Researcher: What is the target, and where does the nanobody sit on it?

Modeller: It is a stress-response A/B barrel domain-containing protein from leotiomyceta, or possibly one domain of it. The modelled site spans a helical stretch, a loop and the strand that follows.

Researcher: Here is the target sequence: MGGKILRVTMFKIPGKENQLKLAENYKKLSTEALKDGKPYILSLQAGPTIEDSRSNGFTFVAKTEFASLEDMKYYDDEDQVHLSLKKTALQMNIQEIVILYAEPLVTL

And here is the starting nanobody: QLQLVESGGGLVQAGGSMRLSCAASGTDVVLLMGWHRQAPGKQRELVAKILFSRTTYDDSVKGRFTISRDNTKNTVYLQMNSLKVEDTAVYYCAASQIYSEDSLYWGQGTQVTVSS

This is the structural model for those sequences.
């Protein structure tokens, strides 16, 4: 597949403790995730949302960027560090998740 | 590879209850789990799915069926109450390692037959 993929993942997590725990798991992901022994996540930013009524109850956001759709699908399907994060997330009383990804048409 | 094994099917009289189980095995963690069914001569259709705390049910089973999961056993359950002859179908467990149904693994299926 073609160019870079921007991915945004949003979570409804009611407890601050679980939000911070998820952030620590994203930090581990940012340092340990490898494909064929090499880093492949181009950027990763994640944290609790700042309160705003337009956020519709979402309390945590993660932004990841990949060089290709293939790398994003590896992240989803095969990355063991990401799978470990997903397993931990099952214990966090997550009420909702939204995932969007796209090829950016506009880059600064 | 992720493998799914269903159990709990069989014959039950209308109005009765039955519980299906599906165990996921392998090295992978699964996120989305669910049940689909295929009645004779019909297409496979969603019955229920669960992702984190969110459950989704087909309208035909709401109030009668309950999906639940045990994350420590990597197992999903379907409790079926007030069964109708129309619920007769092969029931398939489905699971995904992502947050959607775009990459589903399937079990072999278990027959549920509801007699009048």
């Amino acid at each position: 597949m073609g160019g870079k993929i921007l991915r945004v993942t949003m979570f409804k997590i009611p407890g601050k403790e679980n939000q911070l725990k998820l952030a620590e798991n994203y930090k581990k992901l940012s340092t340990e995730a490898l494909k064929d022994g090499k880093p492949y996540i181009l950027s990763l930013q994640a944290g609790p949302t700042i309160e705003d009524s337009r956020s519709n109850g979402f309390t945590f956001v993660a932004k990841t960027e990949f060089a290709s759709l293939e790398d994003m699908k590896y992240y989803d399907d095969e990355d063991q560090v990401h799978l470990s994060l997903k397993k931990t997330a099952l214990q966090m009383n997550i009420q909702e998740i939204v995932i969007l990804y796209a090829e950016p048409l506009v880059t600064l | 590879q992720l493998q799914l094994v269903e159990s709990g099917g069989g014959l039950v009289q209308a109005g009765g209850s039955m519980r299906l189980s599906c165990a996921a095995s392998g090295t992978d963690v699964v996120l989305l789990m669910g049940w689909h069914r295929q009645a004779p001569g019909k297409q496979r259709e969603l019955v229920a799915k669960i992702l984190f705390s969110r459950t989704t049910y087909d309208d035909s089973v709401k109030g009668r069926f309950t999906i639940s999961r045990d994350n420590t056993k990597n197992t999903v359950y379907l409790q079926m109450n007030s069964l109708k002859v129309e619920d007769t179908a092969v029931y398939y467990c489905a699971a995904s390692q992502i947050y959607s149904e775009d990459s589903l693994y399937w079990g072999q299926g278990t027959q549920v037959t509801v007699s009048s």

Numbering runs sequentially along each chain, without an antibody scheme. How do the two meet?

Modeller: The binder's CDR1 lies against the target's helical residues K86, K87 and L90. CDR2 covers target A89, L90, the loop residue I94 and the strand from Q95 to I97. CDR3 reaches target D76, K86, I97 and I99. These structures and the effect of every mutation are inferred from computational predictions, not measured.

Researcher: Taking the starting nanobody as the current lead, what do F52->N and Y99->N do together?

Modeller: The mutant is predicted to bind more weakly. Binder F52 in CDR2 rests on a hydrophobic patch formed by target A89, L90, I94 and I97, while Y99 in CDR3 lies against target K86, I97 and I99. Small, polar asparagines probably cover those surfaces poorly, but the mutant has no reliable placement, and neither mutation can be blamed alone.

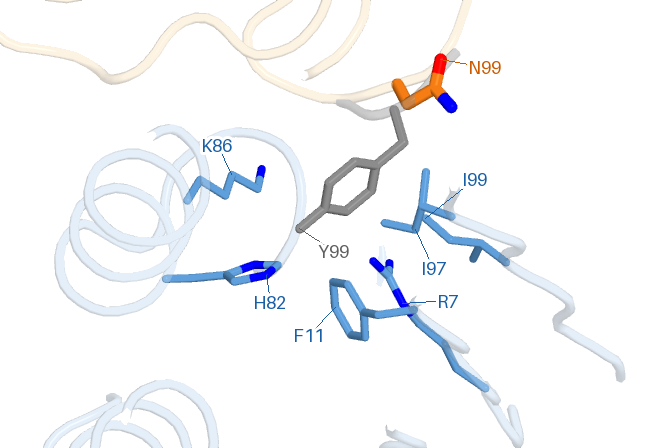
Binder Y99->N overlaid on the earlier pose, with the old side chain gray, the new one orange and target residues, including K86, I97 and I99, blue. Throughout, dashed lines are the polar contacts of just the one model drawn; the description keeps to bonds found in a majority of the models.

Researcher: What about D28->P, S53->R and Y99->R?

Modeller: Predicted binding is weaker. Binder D28 in CDR1 has no steady partner, but S53 in CDR2 hydrogen-bonds to the backbone of target I94 and touches Q95. An arginine replacing binder Y99 might sit badly between the target's positive K86 and its isoleucines, though the new contacts are too uncertain to tell.

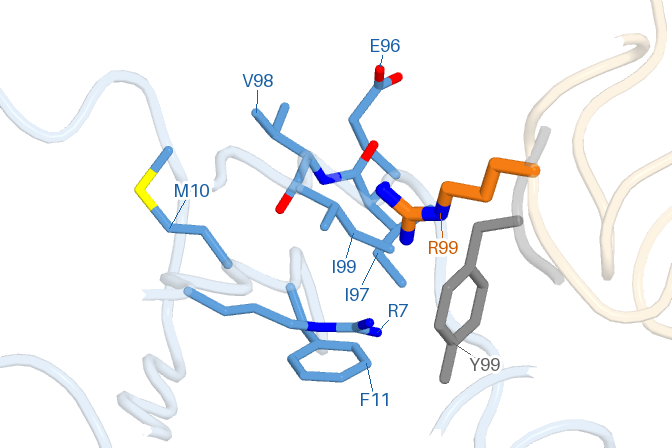
Binder Y99->R overlaid on the earlier pose, near target R7, E96, I97 and I99.

Researcher: And D28->Y, S53->G and Y99->F, at the same positions?

Modeller: That combination is computed to be unfavorable. Phenylalanine preserves the ring of binder Y99 without its hydroxyl. Glycine removes the serine side chain beside target I94 and Q95 and may loosen CDR2. With no dependable structure for the mutant, the cause stays open.

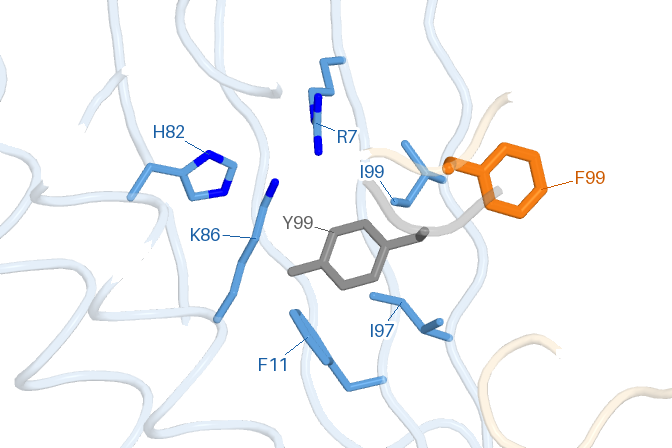
Binder Y99->F among target residues including F11, K86, I97 and I99.

Researcher: How do Q97->H and I98->A in CDR3 fare?

Modeller: Predicted binding is about the same, and the current lead stays. Originally, the backbone of binder Q97 hydrogen-bonds to target K86, and I98 leans on target D76. Afterward, H97 only grazes target L83 and K86, and A98 grazes D77 and K86, while binder V29 gains contact with K86. The original side chains may contribute little here, or the new contact may compensate.

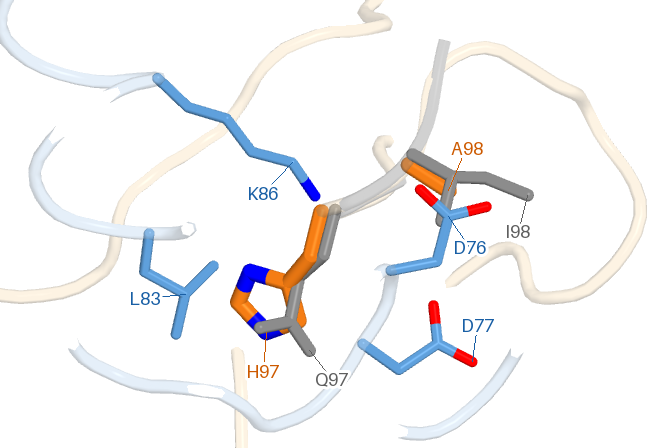
Binder Q97->H and I98->A beside target D76, D77, L83 and K86.

Researcher: What does L51->F do alone?

Modeller: It is predicted to destabilize the complex. Binder L51 in CDR2 meets target I97, one aliphatic side chain against another. Phenylalanine is also hydrophobic, so its larger, rigid ring is the likely difficulty, although its position cannot be trusted in this mutant.

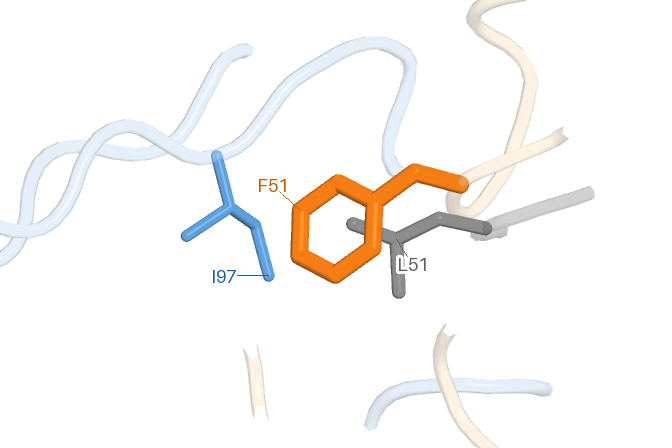
Binder L51->F next to target I97.

Researcher: Consider D28->I, S53->M and S103->Y.

Modeller: This mutant is predicted to bind more weakly. Binder D28 has no lasting contact, and S103 in CDR3 merely brushes target D77, so S53, against target I94 and Q95, is the most engaged of the replaced residues. All become more hydrophobic, but no clear binding arrangement emerges to show which matters.

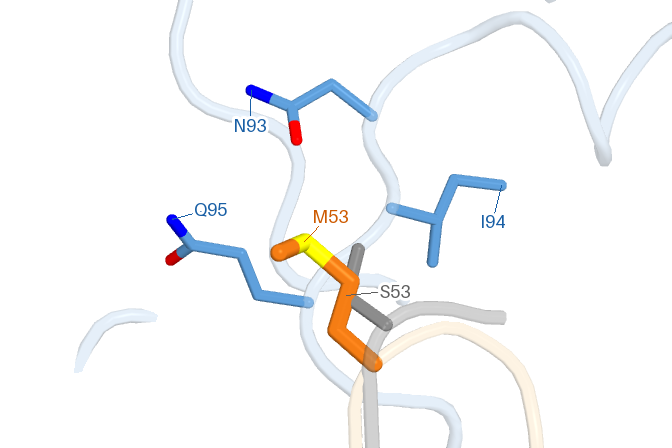
Binder S53->M beside target N93, I94 and Q95.

Researcher: What happens with T27->L and F52->W?

Modeller: The pair is computed to be unfavorable. Binder T27 in CDR1 makes no consistent contact, whereas F52 sits between the target's helix and strand, touching A89, L90, I94 and I97. Tryptophan may fit that space less well, but the mutant's geometry is unresolved and the leucine could also contribute.

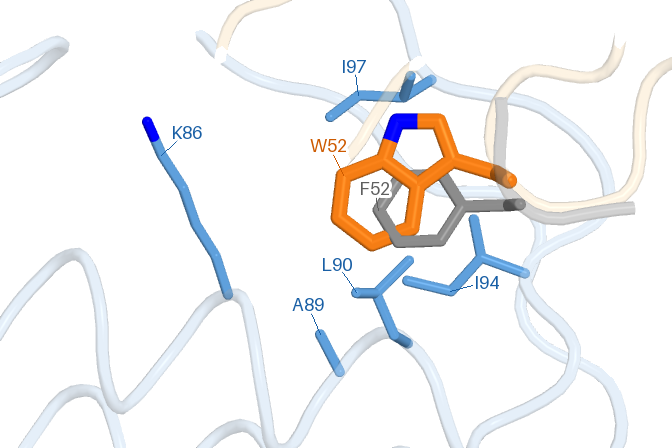
Binder F52->W with target K86, A89, L90, I94 and I97.

Researcher: And R54->K in CDR2?

Modeller: It is predicted to bind more tightly and becomes the current lead. Like the arginine, binder K54 lies against target E96 and forms a salt bridge with it. It also adds a backbone-to-backbone hydrogen bond with target Q95. The slimmer lysine plausibly lets CDR2 settle against the strand while preserving the charge pairing.

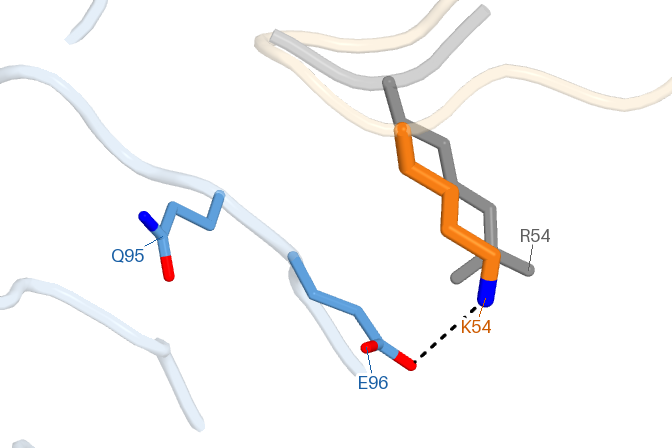
Binder R54->K beside target Q95 and E96.

Researcher: With K54 carried forward, what do L51->S and I98->Y do?

Modeller: Predicted binding is much weaker. Serine gives up the hydrophobic side chain that binder L51 sets against target I97. Tyrosine adds bulk where binder I98, in the current lead, only skims target D76, D77 and K86. Either could hurt, and the mutant cannot be placed with confidence.

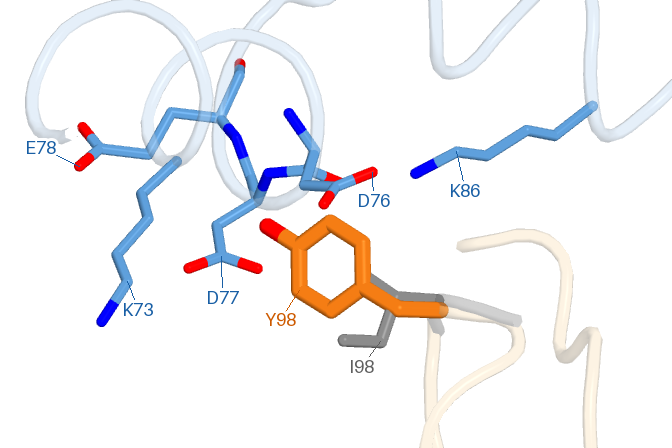
Binder I98->Y overlaid on the earlier pose, near target D76, D77 and K86.

Researcher: How about F52->N with S53->R?

Modeller: Together they are predicted to destabilize the complex greatly. The binder loses its ring on the patch around target L90 and I97, and a long, charged side chain replaces the serine bonded to target I94. Disruption of this part of CDR2 is a reasonable inference, though the resulting contacts are unknown.

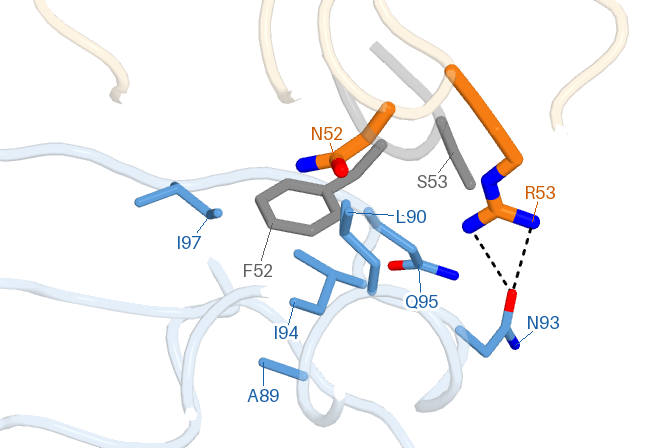
Binder F52->N and S53->R among target residues including L90, I94, Q95 and I97.

Researcher: What about Y99->A with S103->K?

Modeller: This mutant is predicted to bind much more tightly and takes over as the current lead. Where binder Y99 presses on target K86, I97 and I99, A99 just brushes the isoleucines. Binder K103 forms a salt bridge with target D77, where the serine has no steady contact in the previous lead. The charge pair may help, and alanine may relieve crowding, but their shares cannot be separated.

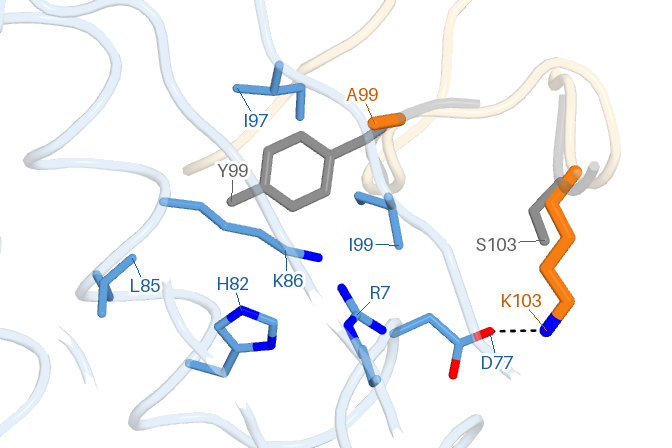
Binder Y99->A and S103->K with target residues including D77, K86, I97 and I99.

Researcher: From that design, what do F52->W and A99->V give?

Modeller: They are computed to be strongly unfavorable. Binder F52 and A99 both approach target I97, the former closely and the latter lightly. Enlarging both might overfill the space beside the strand, although there is no trustworthy structure to show a clash.

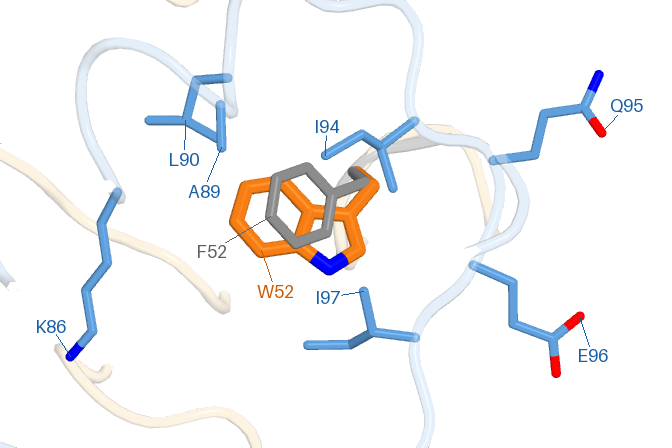
Binder F52->W overlaid on the earlier pose, near target A89, L90, I94 and I97.

Researcher: And L31->F in CDR1?

Modeller: Predicted binding becomes far weaker from that mutation alone. Binder L31 nestles against target K86 and L90, and leucine suits both a neighboring leucine and the hydrocarbon stem of a lysine. The mutant's placement is uncertain, but a broad, flat ring probably matches this helical surface poorly.

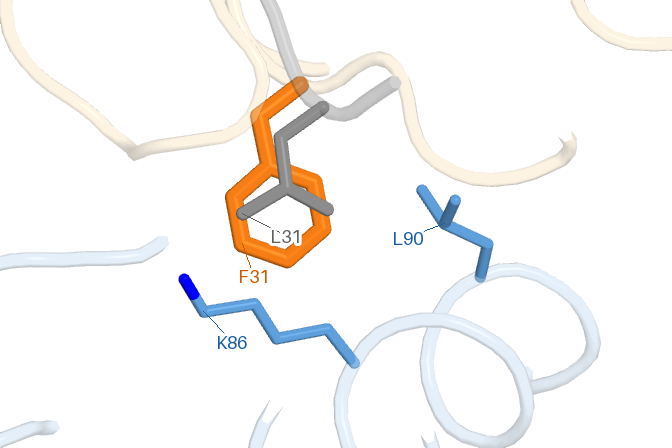
Binder L31->F beside target K86 and L90.

Researcher: What does L51->F do in the current lead?

Modeller: Here it is predicted to bind much more weakly. Binder F51 still contacts target I97, but K54 loses its backbone bond to target Q95 and its packing against E96. A salt bridge that the current lead makes between binder D28 and target K87 also disappears. The ring seems to keep its local contact at the cost of the surrounding fit.

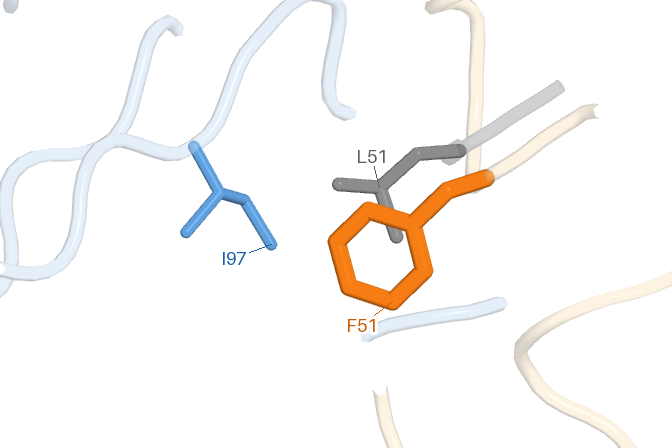
Binder L51->F with target I97.

Researcher: How do V30->A, Q97->R and K103->S fare?

Modeller: They are predicted to stabilize the complex, making this the current lead. Binder R97 retains the backbone bond to target K86, lies against L83, and engages D77 through both a salt bridge and a hydrogen bond to its backbone. Binder S103 hydrogen-bonds to D77 in place of the lysine's salt bridge, so arginine may be taking over the charge pairing.

In CDR1, A30 grazes target L90 just as valine does, and the T27 backbone gains a bond to target K87 as the D28 salt bridge goes. Binder S53 also loses a hydrogen bond to the backbone of target I94. No single mutation can take the credit.

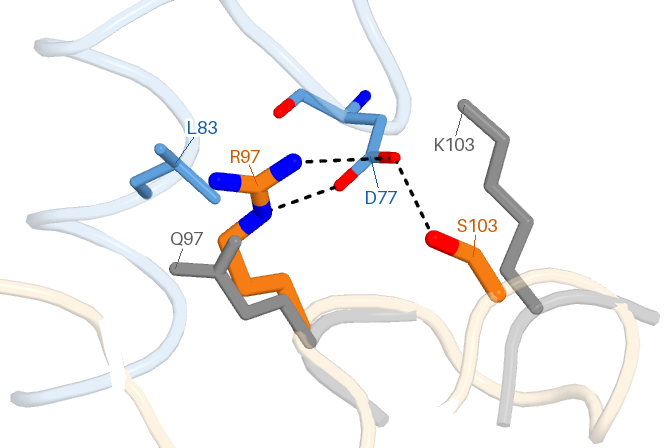
Binder Q97->R and K103->S beside target D77 and L83.

Researcher: Building on that, what about A30->V, S53->L and I98->S?

Modeller: Predicted binding is weaker, so these are not kept. Binder position 30 remains marginal to target L90. Binder L53 spreads over target N93, I94 and Q95, and its backbone bond shifts from Q95 to I94. Binder S98 keeps the isoleucine's contact with target D76 but not D77.

Although binder V29 gains contact with target L83, R97 loses its salt bridge to target D77 and T27 its bond to K87. Those polar losses may outweigh the added packing.

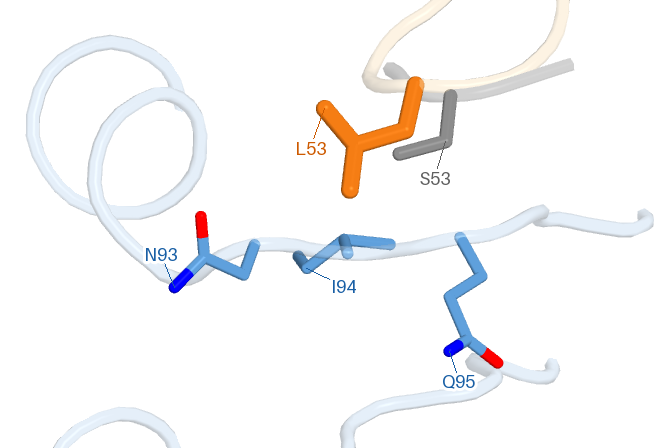
Binder S53->L beside target N93, I94 and Q95.

Researcher: And A30->L with L31->D?

Modeller: The pair is computed to be highly unfavorable. Binder L30 still only skims target L90. Binder D31 stays against target K86 and forms a salt bridge there, but gives up the leucine's contact with L90. Binder T27 loses its bond to target K87, and S53 shifts from target Q95 toward N93 and I94. The charge pair seems a poor substitute for hydrophobic cover, though position 30 may share responsibility.

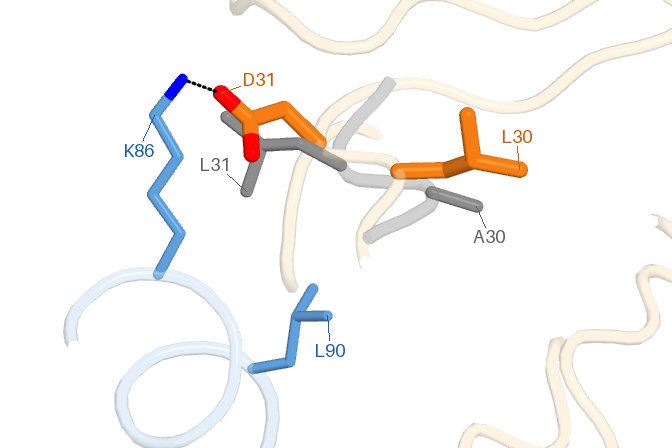
Binder L31->D and A30->L beside target K86 and L90.

Researcher: Which design ranks highest overall?

Modeller: The one carrying V30->A, R54->K, Q97->R and Y99->A, with position 103 back at serine. It is predicted to bind much more tightly than the start, and its interface is modelled with confidence.

Its sequence is: QLQLVESGGGLVQAGGSMRLSCAASGTDVALLMGWHRQAPGKQRELVAKILFSKTTYDDSVKGRFTISRDNTKNTVYLQMNSLKVEDTAVYYCAASRIASEDSLYWGQGTQVTVSS

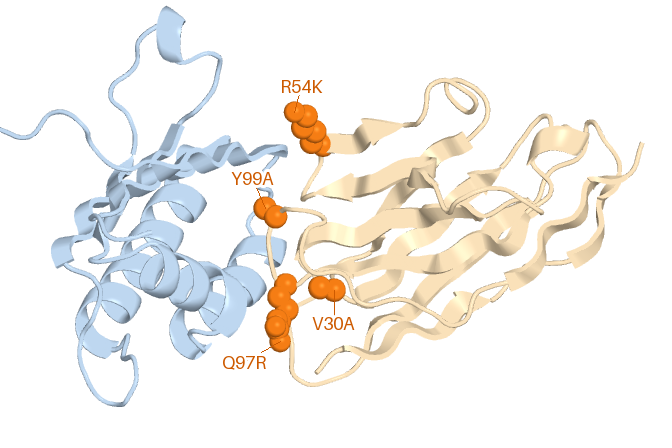
The whole final complex, with the target pale blue, the binder pale orange and side chains that differ from the start as orange spheres.

Researcher: So what does this target want from a binder?

Modeller: The predictions favor a closely fitted hydrophobic center: binder L31 against target K86 and L90, L51 against target I97, and F52 over target A89, L90, I94 and I97. Binder T27, V29 and the framework residue N71 add support along the helix.

Around that center, they favor positive side chains facing the target's acids, with binder K54 at E96 and R97 at D77. Binder S53 and K54 bond to the backbone of target Q95, I98 covers target D76 and D77, and S103 offers D77 a hydrogen bond. A small alanine at binder position 99 belongs to the best combinations, though its effect is never isolated.

They argue most directly against phenylalanine at binder positions 31 and 51. Less certainly, because those mutations come with others, they disfavor polar replacements at 31, 51 or 52, tryptophan at 52, and exchanging S53 for glycine or a bulky residue.